Shaping a nanobody against a streptococcal toxin

A phenylalanine on a loop of the target, the Streptococcus toxin to DNA-damage-inducible protein J, rests against the nanobody's framework. It belongs to a nonpolar patch bordered by lysines.

Target sequence: MESKIYEIRYSSQVAQTLLEIRDYIFEISKSENIADKNIEKIIKGIEVLKLFPEAGFNADKKFGKKIDEKRSIRGITLKKNYIALYDIDDKNFVVNIRYLLATKSDYMKLFK

Starting nanobody: QVQLVETGGGLVQPGGSLRLSCTASGFTFSSYFMNWVRQAPGKGLEWLSGIDHDGDATQYADSVKGRFTISRDNAKNTLYLQMNSLQPDDTAVYFCARFDLASLSPVKEYWGQGTQVTVSS

Backbone model:
């Protein structure tokens, strides 16, 4: 079976967050291998959106507010500890990863 | 050669439960994300759930979240889908799948033959 393939684009903020998560895991585990493997899990979990951009949940509905004024925001759980928030540009077949958040953080304050 | 074989489908009454299994061979199962996808009669493919290589991270479509549970047993090279509170619109062929989605490679899709689930009184 063949599917339409979406391009995944990461904001610079998300790219920086991935580096911070890697550093955090390294500090806990004292292992580059463990840190790198955990980042790989996060990235691979996002990559399902290449085939199934609607795989996640409706984040506006789940959080009870419009996260972005112009675009519907979806979320996908990555490892039990993280959520990626993204939008879908169906015209150009692009998934834009907008936020990468820890599930235990008070991230709702970030959306004023 | 990659081979995925689904079992455990069948006829169940509304509100019932089924557990699907997918036995993998021909690759190092414990190294790959695995997925469940279904196709209802006359409909397109619907991704349901994904699980990372050691089962630490799981992902669910909204339509099944809270009712379906994905798991894996890497020692048995087997992927599972526990389906609870089944309703007639869950009637579909259910596939396990491995997707090789690395950005530097062509996308490769490996599918099982599927197993039929029918929810009917």
């Amino acid at each position: 079976m063949e599917s339409k393939i979406y391009e995944i684009r990461y904001s610079s903020q998300v790219a920086q967050t991935l580096l911070e998560i890697r550093d955090y895991i390294f500090e806990i585990s004292k292992s580059e291998n463990i840190a790198d493997k955990n980042i790989e899990k996060i990235i691979k979990g996002i990559e399902v959106l290449k085939l199934f951009p609607e795989a996640g949940f409706n984040a506006d509905k789940k959080f009870g507010k419009k996260i972005d004024e112009k675009r519907s925001i979806r979320g996908i759980t990555l490892k039990k500890n993280y959520i990626a928030l993204y939008d879908i540009d169906d015209k150009n077949f692009v998934v834009n990863i907008r936020y990468l958040l820890a599930t235990k953080s008070d991230y709702m304050k970030l959306f004023k | 050669q990659v081979q995925l074989v689904e079992t455990g489908g069948g006829l169940v009454q509304p509100g019932g439960s089924l557990r699907l299994s997918c036995t993998a061979s021909g690759f190092t199962f414990s190294s790959y994300f695995m997925n469940w996808v279904r196709q209802a009669p006359g409909k397109g493919l619907e991704w349901l759930s994904g699980i990372d290589h050691d089962g630490d991270a799981t992902q669910y479509a909204d339509s099944v979240k809270g009712r379906f549970t994905i798991s894996r047993d890497n020692a048995k090279n087997t992927l599972y889908l526990q389906m609870n509170s089944l309703q007639p619109d869950d009637t579909a062929v259910y596939f396990c799948a491995r997707f090789d989605l690395a950005s530097l490679s062509p996308v490769k899709e490996y599918w099982g033959q599927g197993t039929q689930v029918t929810v009917s009184s």

All structures here are modeled, and every outcome is a prediction drawn from them, not a measurement. Numbering runs sequentially along each chain, without an antibody scheme. Each step mutates the working design, the best nanobody so far, and is compared with it.

What does Glu109Phe do in CDR3?

Prediction: It underperforms in silico. The glutamate only grazes target Ser3 and Leu51, and the variant cannot be placed reliably. Such light contacts do not explain the loss.

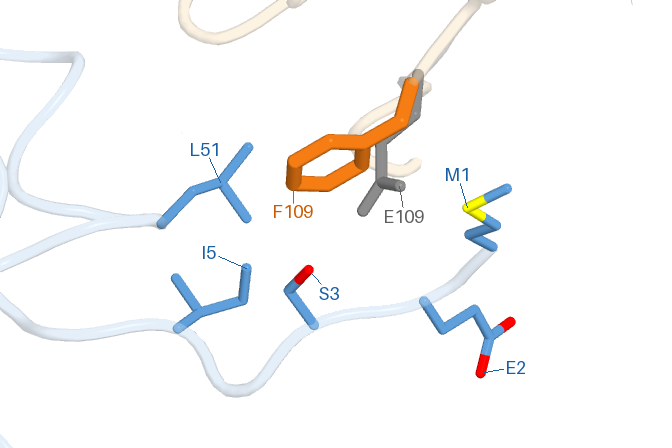
Glu109Phe laid onto the earlier pose, with the old side chain gray, the new one orange and target residues, including Ser3, Ile5 and Leu51, blue. Here and below, any dashes link polar atoms that lie close in one sampled model; the discussion ignores those that don't recur across predictions.

How does Phe99Leu, also in CDR3, fare?

Prediction: Leucine outperforms phenylalanine in silico and enters the working design. The ring lay against target Leu51 and Phe52, whereas leucine meets only Leu51. A smaller nonpolar side chain may fit this patch more comfortably.

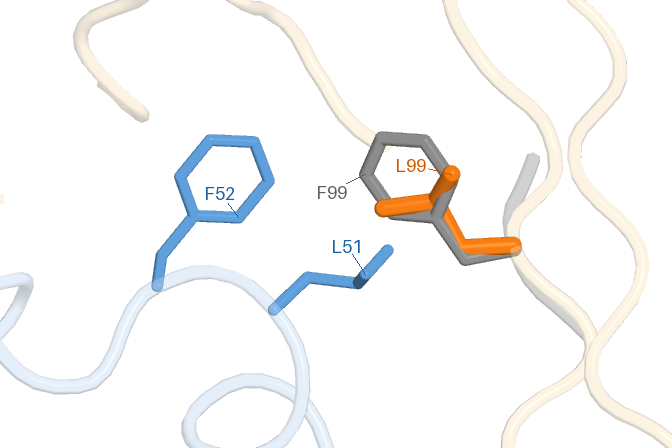
Phe99Leu beside target Leu51 and Phe52.

What follows from Asp56Tyr in CDR2?

Prediction: The variant underperforms in silico. Aspartate forms salt bridges with target Lys41 and Lys79, while tyrosine finds no lasting contact. Removing a negative charge between these lysines probably accounts for the decline.

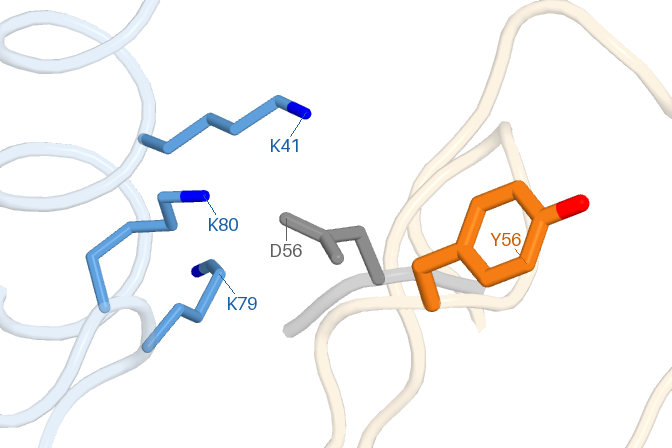
Asp56Tyr with target Lys41, Lys79 and Lys80.

How does Leu101Val in CDR3 compare?

Prediction: It underperforms by a wide margin in silico. Leucine rests on target Glu47 and Leu51, and its backbone hydrogen-bonds to target Lys50. Valine may be too short or wrongly shaped for this, though its pose is uncertain.

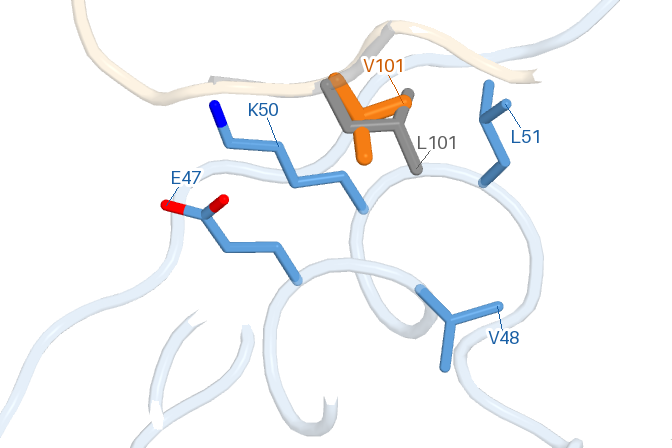
Leu101Val among target Glu47, Val48, Lys50 and Leu51.

What happens with Asp56Trp in CDR2?

Prediction: In silico, tryptophan underperforms badly. It cannot replace the salt bridges to target Lys41 and Lys79, and no dependable complex emerges. Its bulk may compound the loss of charge.

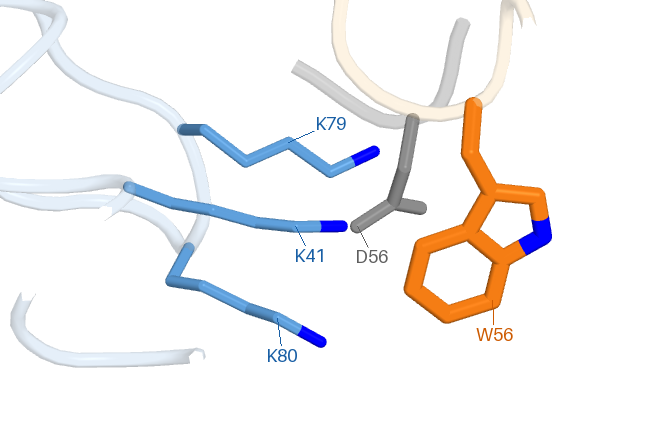
Asp56Trp near target Lys41, Lys79 and Lys80.

Where does Leu99Ile in CDR3 rank?

Prediction: It greatly underperforms the working design in silico. Leucine leans on target Leu51, while the isoleucine variant has no trustworthy placement. Since the two are isomers, branching next to the backbone is a likelier problem than size.

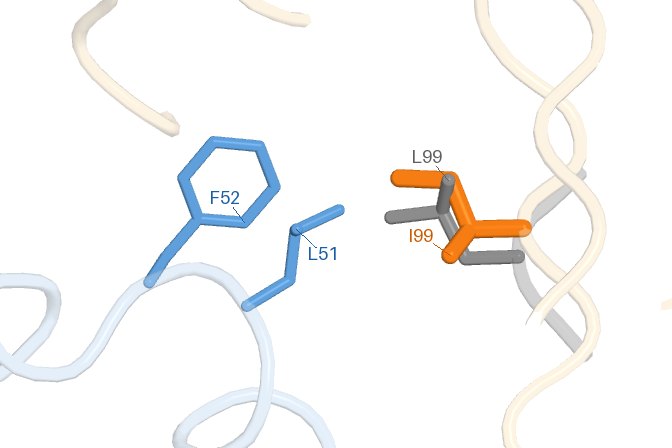
Leu99Ile with target Leu51 and Phe52.

What is the effect of Ser103Gly in CDR3?

Prediction: The two designs are about level in silico, and serine stays. Serine brushes target Glu47 and Lys50, whereas glycine hydrogen-bonds to both through its backbone. Added loop flexibility might offset those bonds.

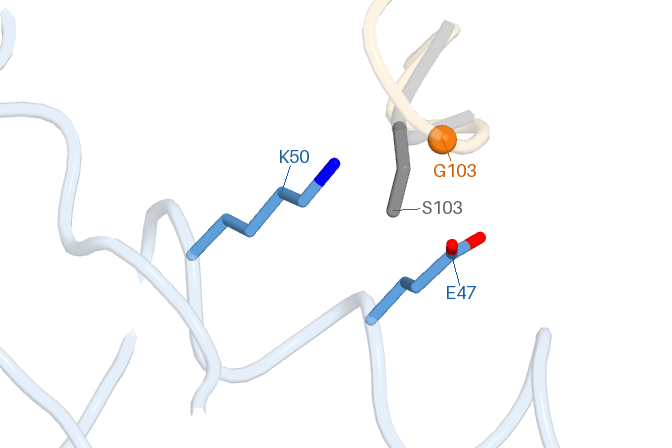
Ser103Gly beside target Glu47 and Lys50.

What comes of Ala102Tyr, next door in CDR3?

Prediction: Tyrosine underperforms alanine in silico. Faint contact with target Glu47 and Lys50 dwindles to Glu47 alone, so the ring seems to add bulk without finding a surface to cover.

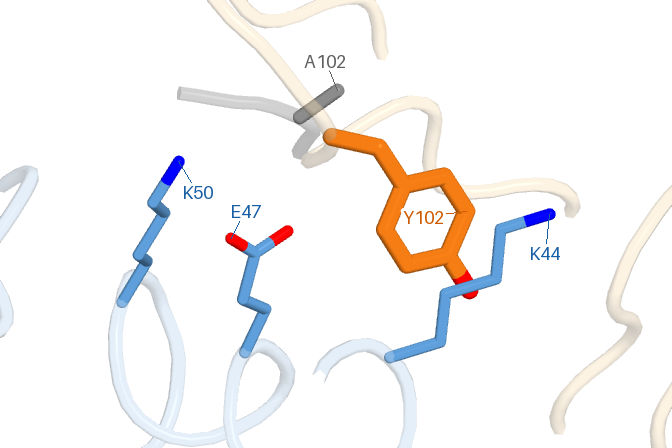
Ala102Tyr near target Lys44, Glu47 and Lys50.

How does the design respond to Val107Leu in CDR3?

Prediction: It underperforms sharply in silico. Valine sits against target Ile5, and with leucine the pose becomes doubtful. This nonpolar contact may leave no room for a longer side chain.

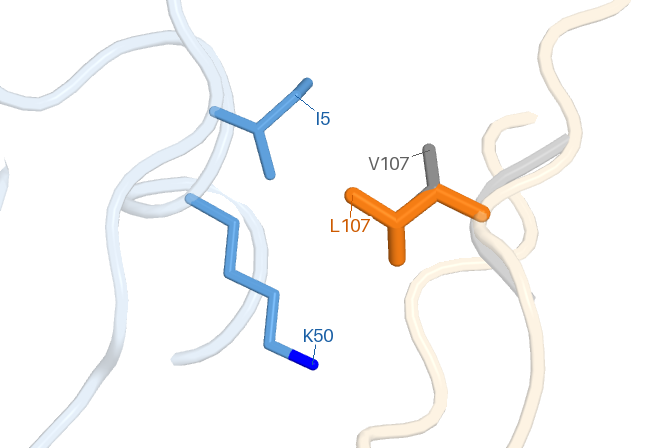
Val107Leu with target Ile5 and Lys50.

What does Gln59Ser change in CDR2?

Prediction: Serine underperforms heavily in silico. Glutamine lies against target Gly45 and hydrogen-bonds to its backbone, which the lack of a side chain leaves accessible. Serine probably cannot reach that far, although the variant gives no reliable structure to check.

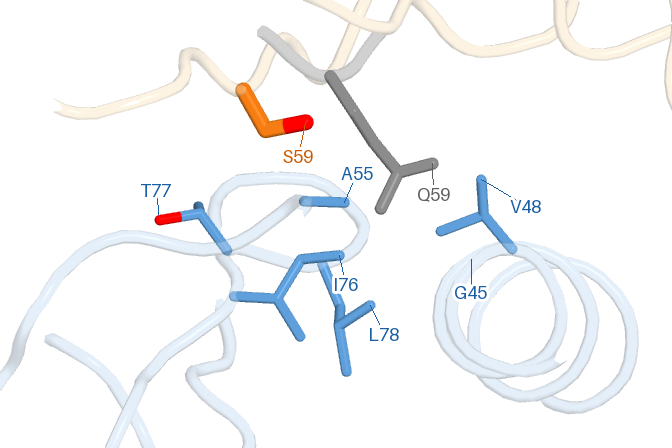
Gln59Ser with target residues including Gly45, Ile76 and Thr77.

How does Val107Tyr in CDR3 fare?

Prediction: This mutation underperforms by a large margin in silico. Valine's contact with target Ile5 gives way to an uncertain pose. As with leucine, the result suggests a tight limit on size.

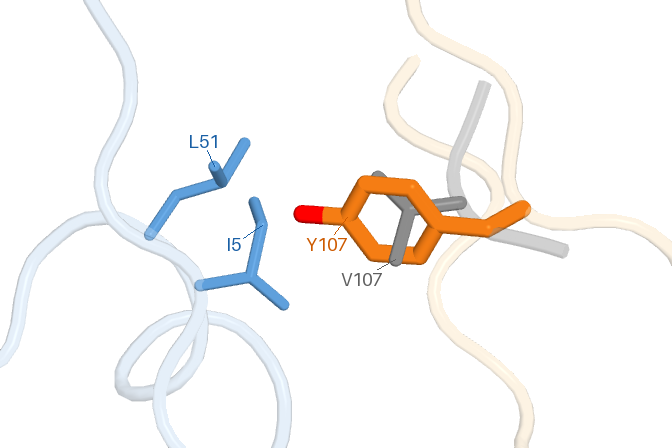
Val107Tyr beside target Ile5 and Leu51.

What follows from Ala102Ser in CDR3?

Prediction: The variant outperforms in silico and becomes the working design. Serine retains alanine's light contact with target Glu47 and Lys50 and also skims target Lys44. A small hydroxyl group plausibly suits these charged surroundings, though no new hydrogen bond appears.

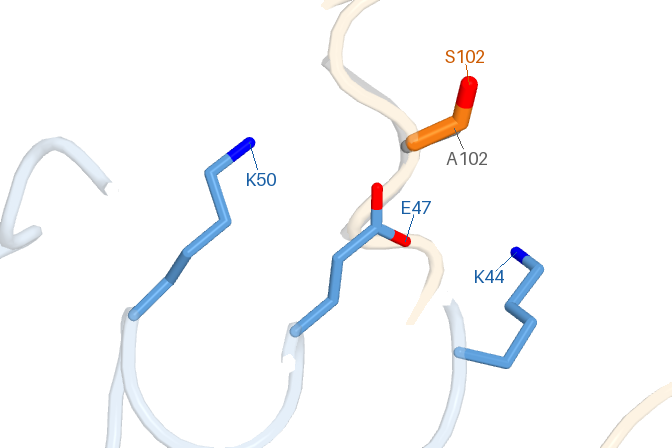
Ala102Ser with target Lys44, Glu47 and Lys50.

Where does Asp56Leu in CDR2 rank?

Prediction: Leucine underperforms in silico. The salt bridges to target Lys41 and Lys79 are reduced to a glancing contact with Lys79. Nanobody Asp52 gains a bridge to target Lys44, apparently too little to compensate.

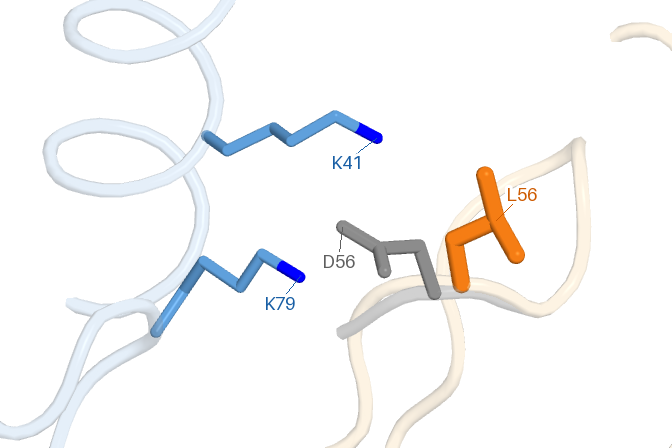
Asp56Leu near target Lys41 and Lys79.

What happens with Ser102Thr in CDR3?

Prediction: In silico, threonine underperforms serine. Light contacts with target Lys44, Glu47 and Lys50 are replaced by a hydrogen bond from the threonine backbone to Lys50. That does not explain the decline, though the extra methyl group may be awkward here.

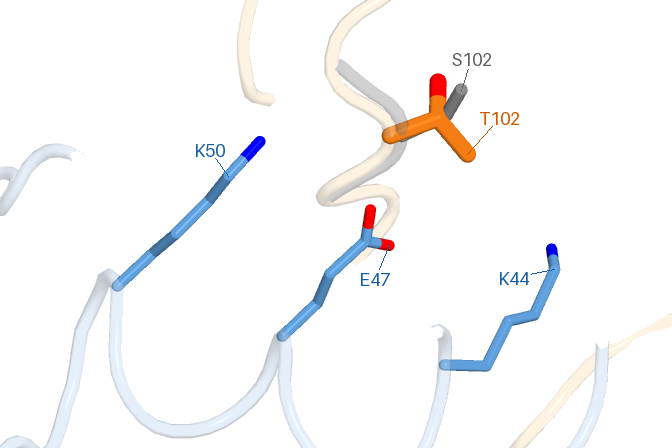
Ser102Thr among target Lys44, Glu47 and Lys50.

How does Leu101Ile in CDR3 compare?

Prediction: It underperforms severely in silico. Isoleucine still meets target Glu47 and Leu51, and nanobody Val107 gains contact with that same leucine. However, the backbone hydrogen bond to target Lys50 becomes simple packing. Valine and isoleucine both branch beside the backbone, which may disturb the loop's geometry.

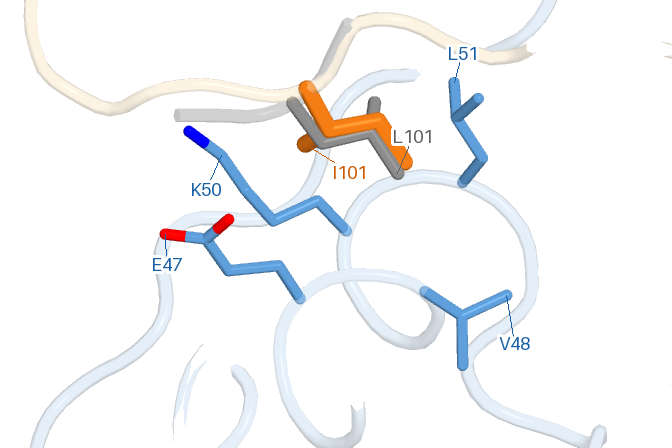
Leu101Ile with target Glu47, Val48, Lys50 and Leu51.

What does Phe33Asp do in CDR1?

Prediction: Aspartate outperforms phenylalanine in silico and is carried forward. Where the ring leaned on target Lys44, the carboxylate forms a salt bridge, probably a better match for that positive charge. Elsewhere, nanobody Ser103 gains a hydrogen bond to target Glu47 and nanobody Val107 reaches target Leu51, while nanobody Asp56 loses its bridge to target Lys79.

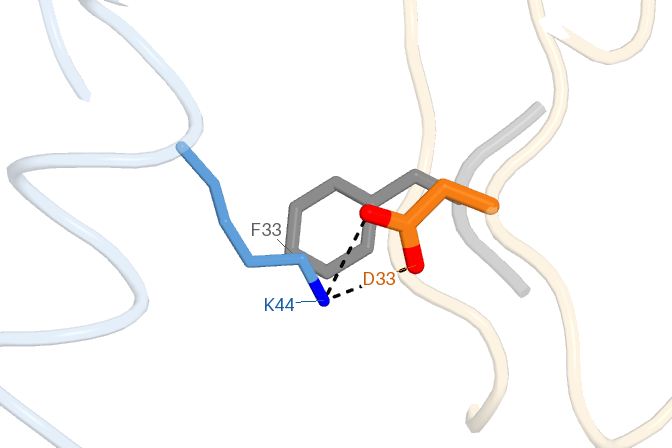
Phe33Asp beside target Lys44.

What is the effect of Thr58Glu in CDR2?

Prediction: Performance is essentially unchanged in silico, so threonine remains. Both residues only graze target Lys79, and the added charge forms no salt bridge. Nanobody Phe95 also loses contact with target Met1.

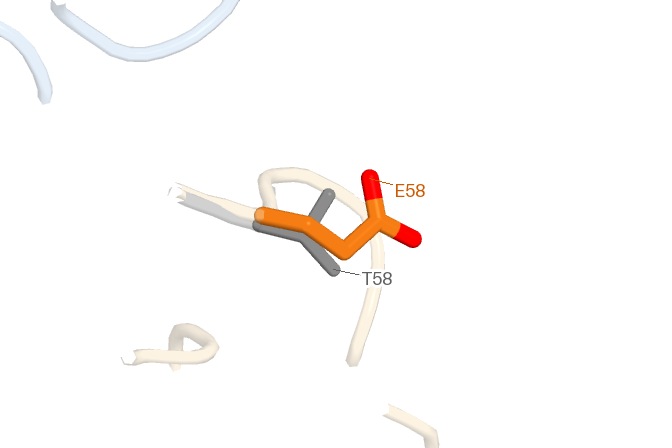
Thr58Glu, with no target residue near enough to be drawn.

The best design overall carries Phe33Asp, Phe99Leu and Ala102Ser. It far outperforms the start in silico, and its interface is predicted with confidence.

Final nanobody: QVQLVETGGGLVQPGGSLRLSCTASGFTFSSYDMNWVRQAPGKGLEWLSGIDHDGDATQYADSVKGRFTISRDNAKNTLYLQMNSLQPDDTAVYFCARLDLSSLSPVKEYWGQGTQVTVSS

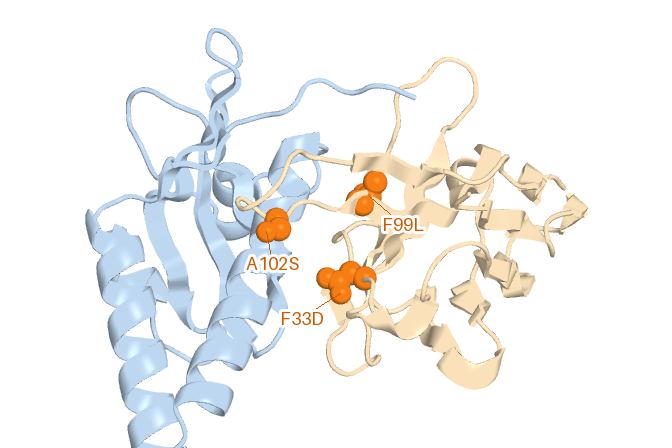
The final complex, with the target pale blue, the nanobody pale orange and the side chains that differ from the start as orange spheres.

Against this target, the predictions favor precisely shaped nonpolar side chains around its Leu51 and Ile5: leucine at nanobody positions 99 and 101, and valine at 107. The framework's Val37, Trp47 and Trp111 cover target Phe52 in the model, though no step tests them.

Around that patch, they favor aspartate at nanobody positions 33 and 56, paired in the final model with target Lys44 and with target Lys41 and Lys80, respectively. They also favor keeping nanobody Gln59, which reaches the backbone of target Gly45 and Thr77, and nanobody Glu109, which ends up hydrogen-bonded to target Ser3. A small, polar serine does best at nanobody position 102.

In the nanobody, the predictions argue against branching next to the backbone at 99 or 101, larger side chains at 102 or 107, hydrophobic replacements at 56 or 109, and a shortened side chain at 59. Added negative charge appears to help only where it can actually pair with a target lysine.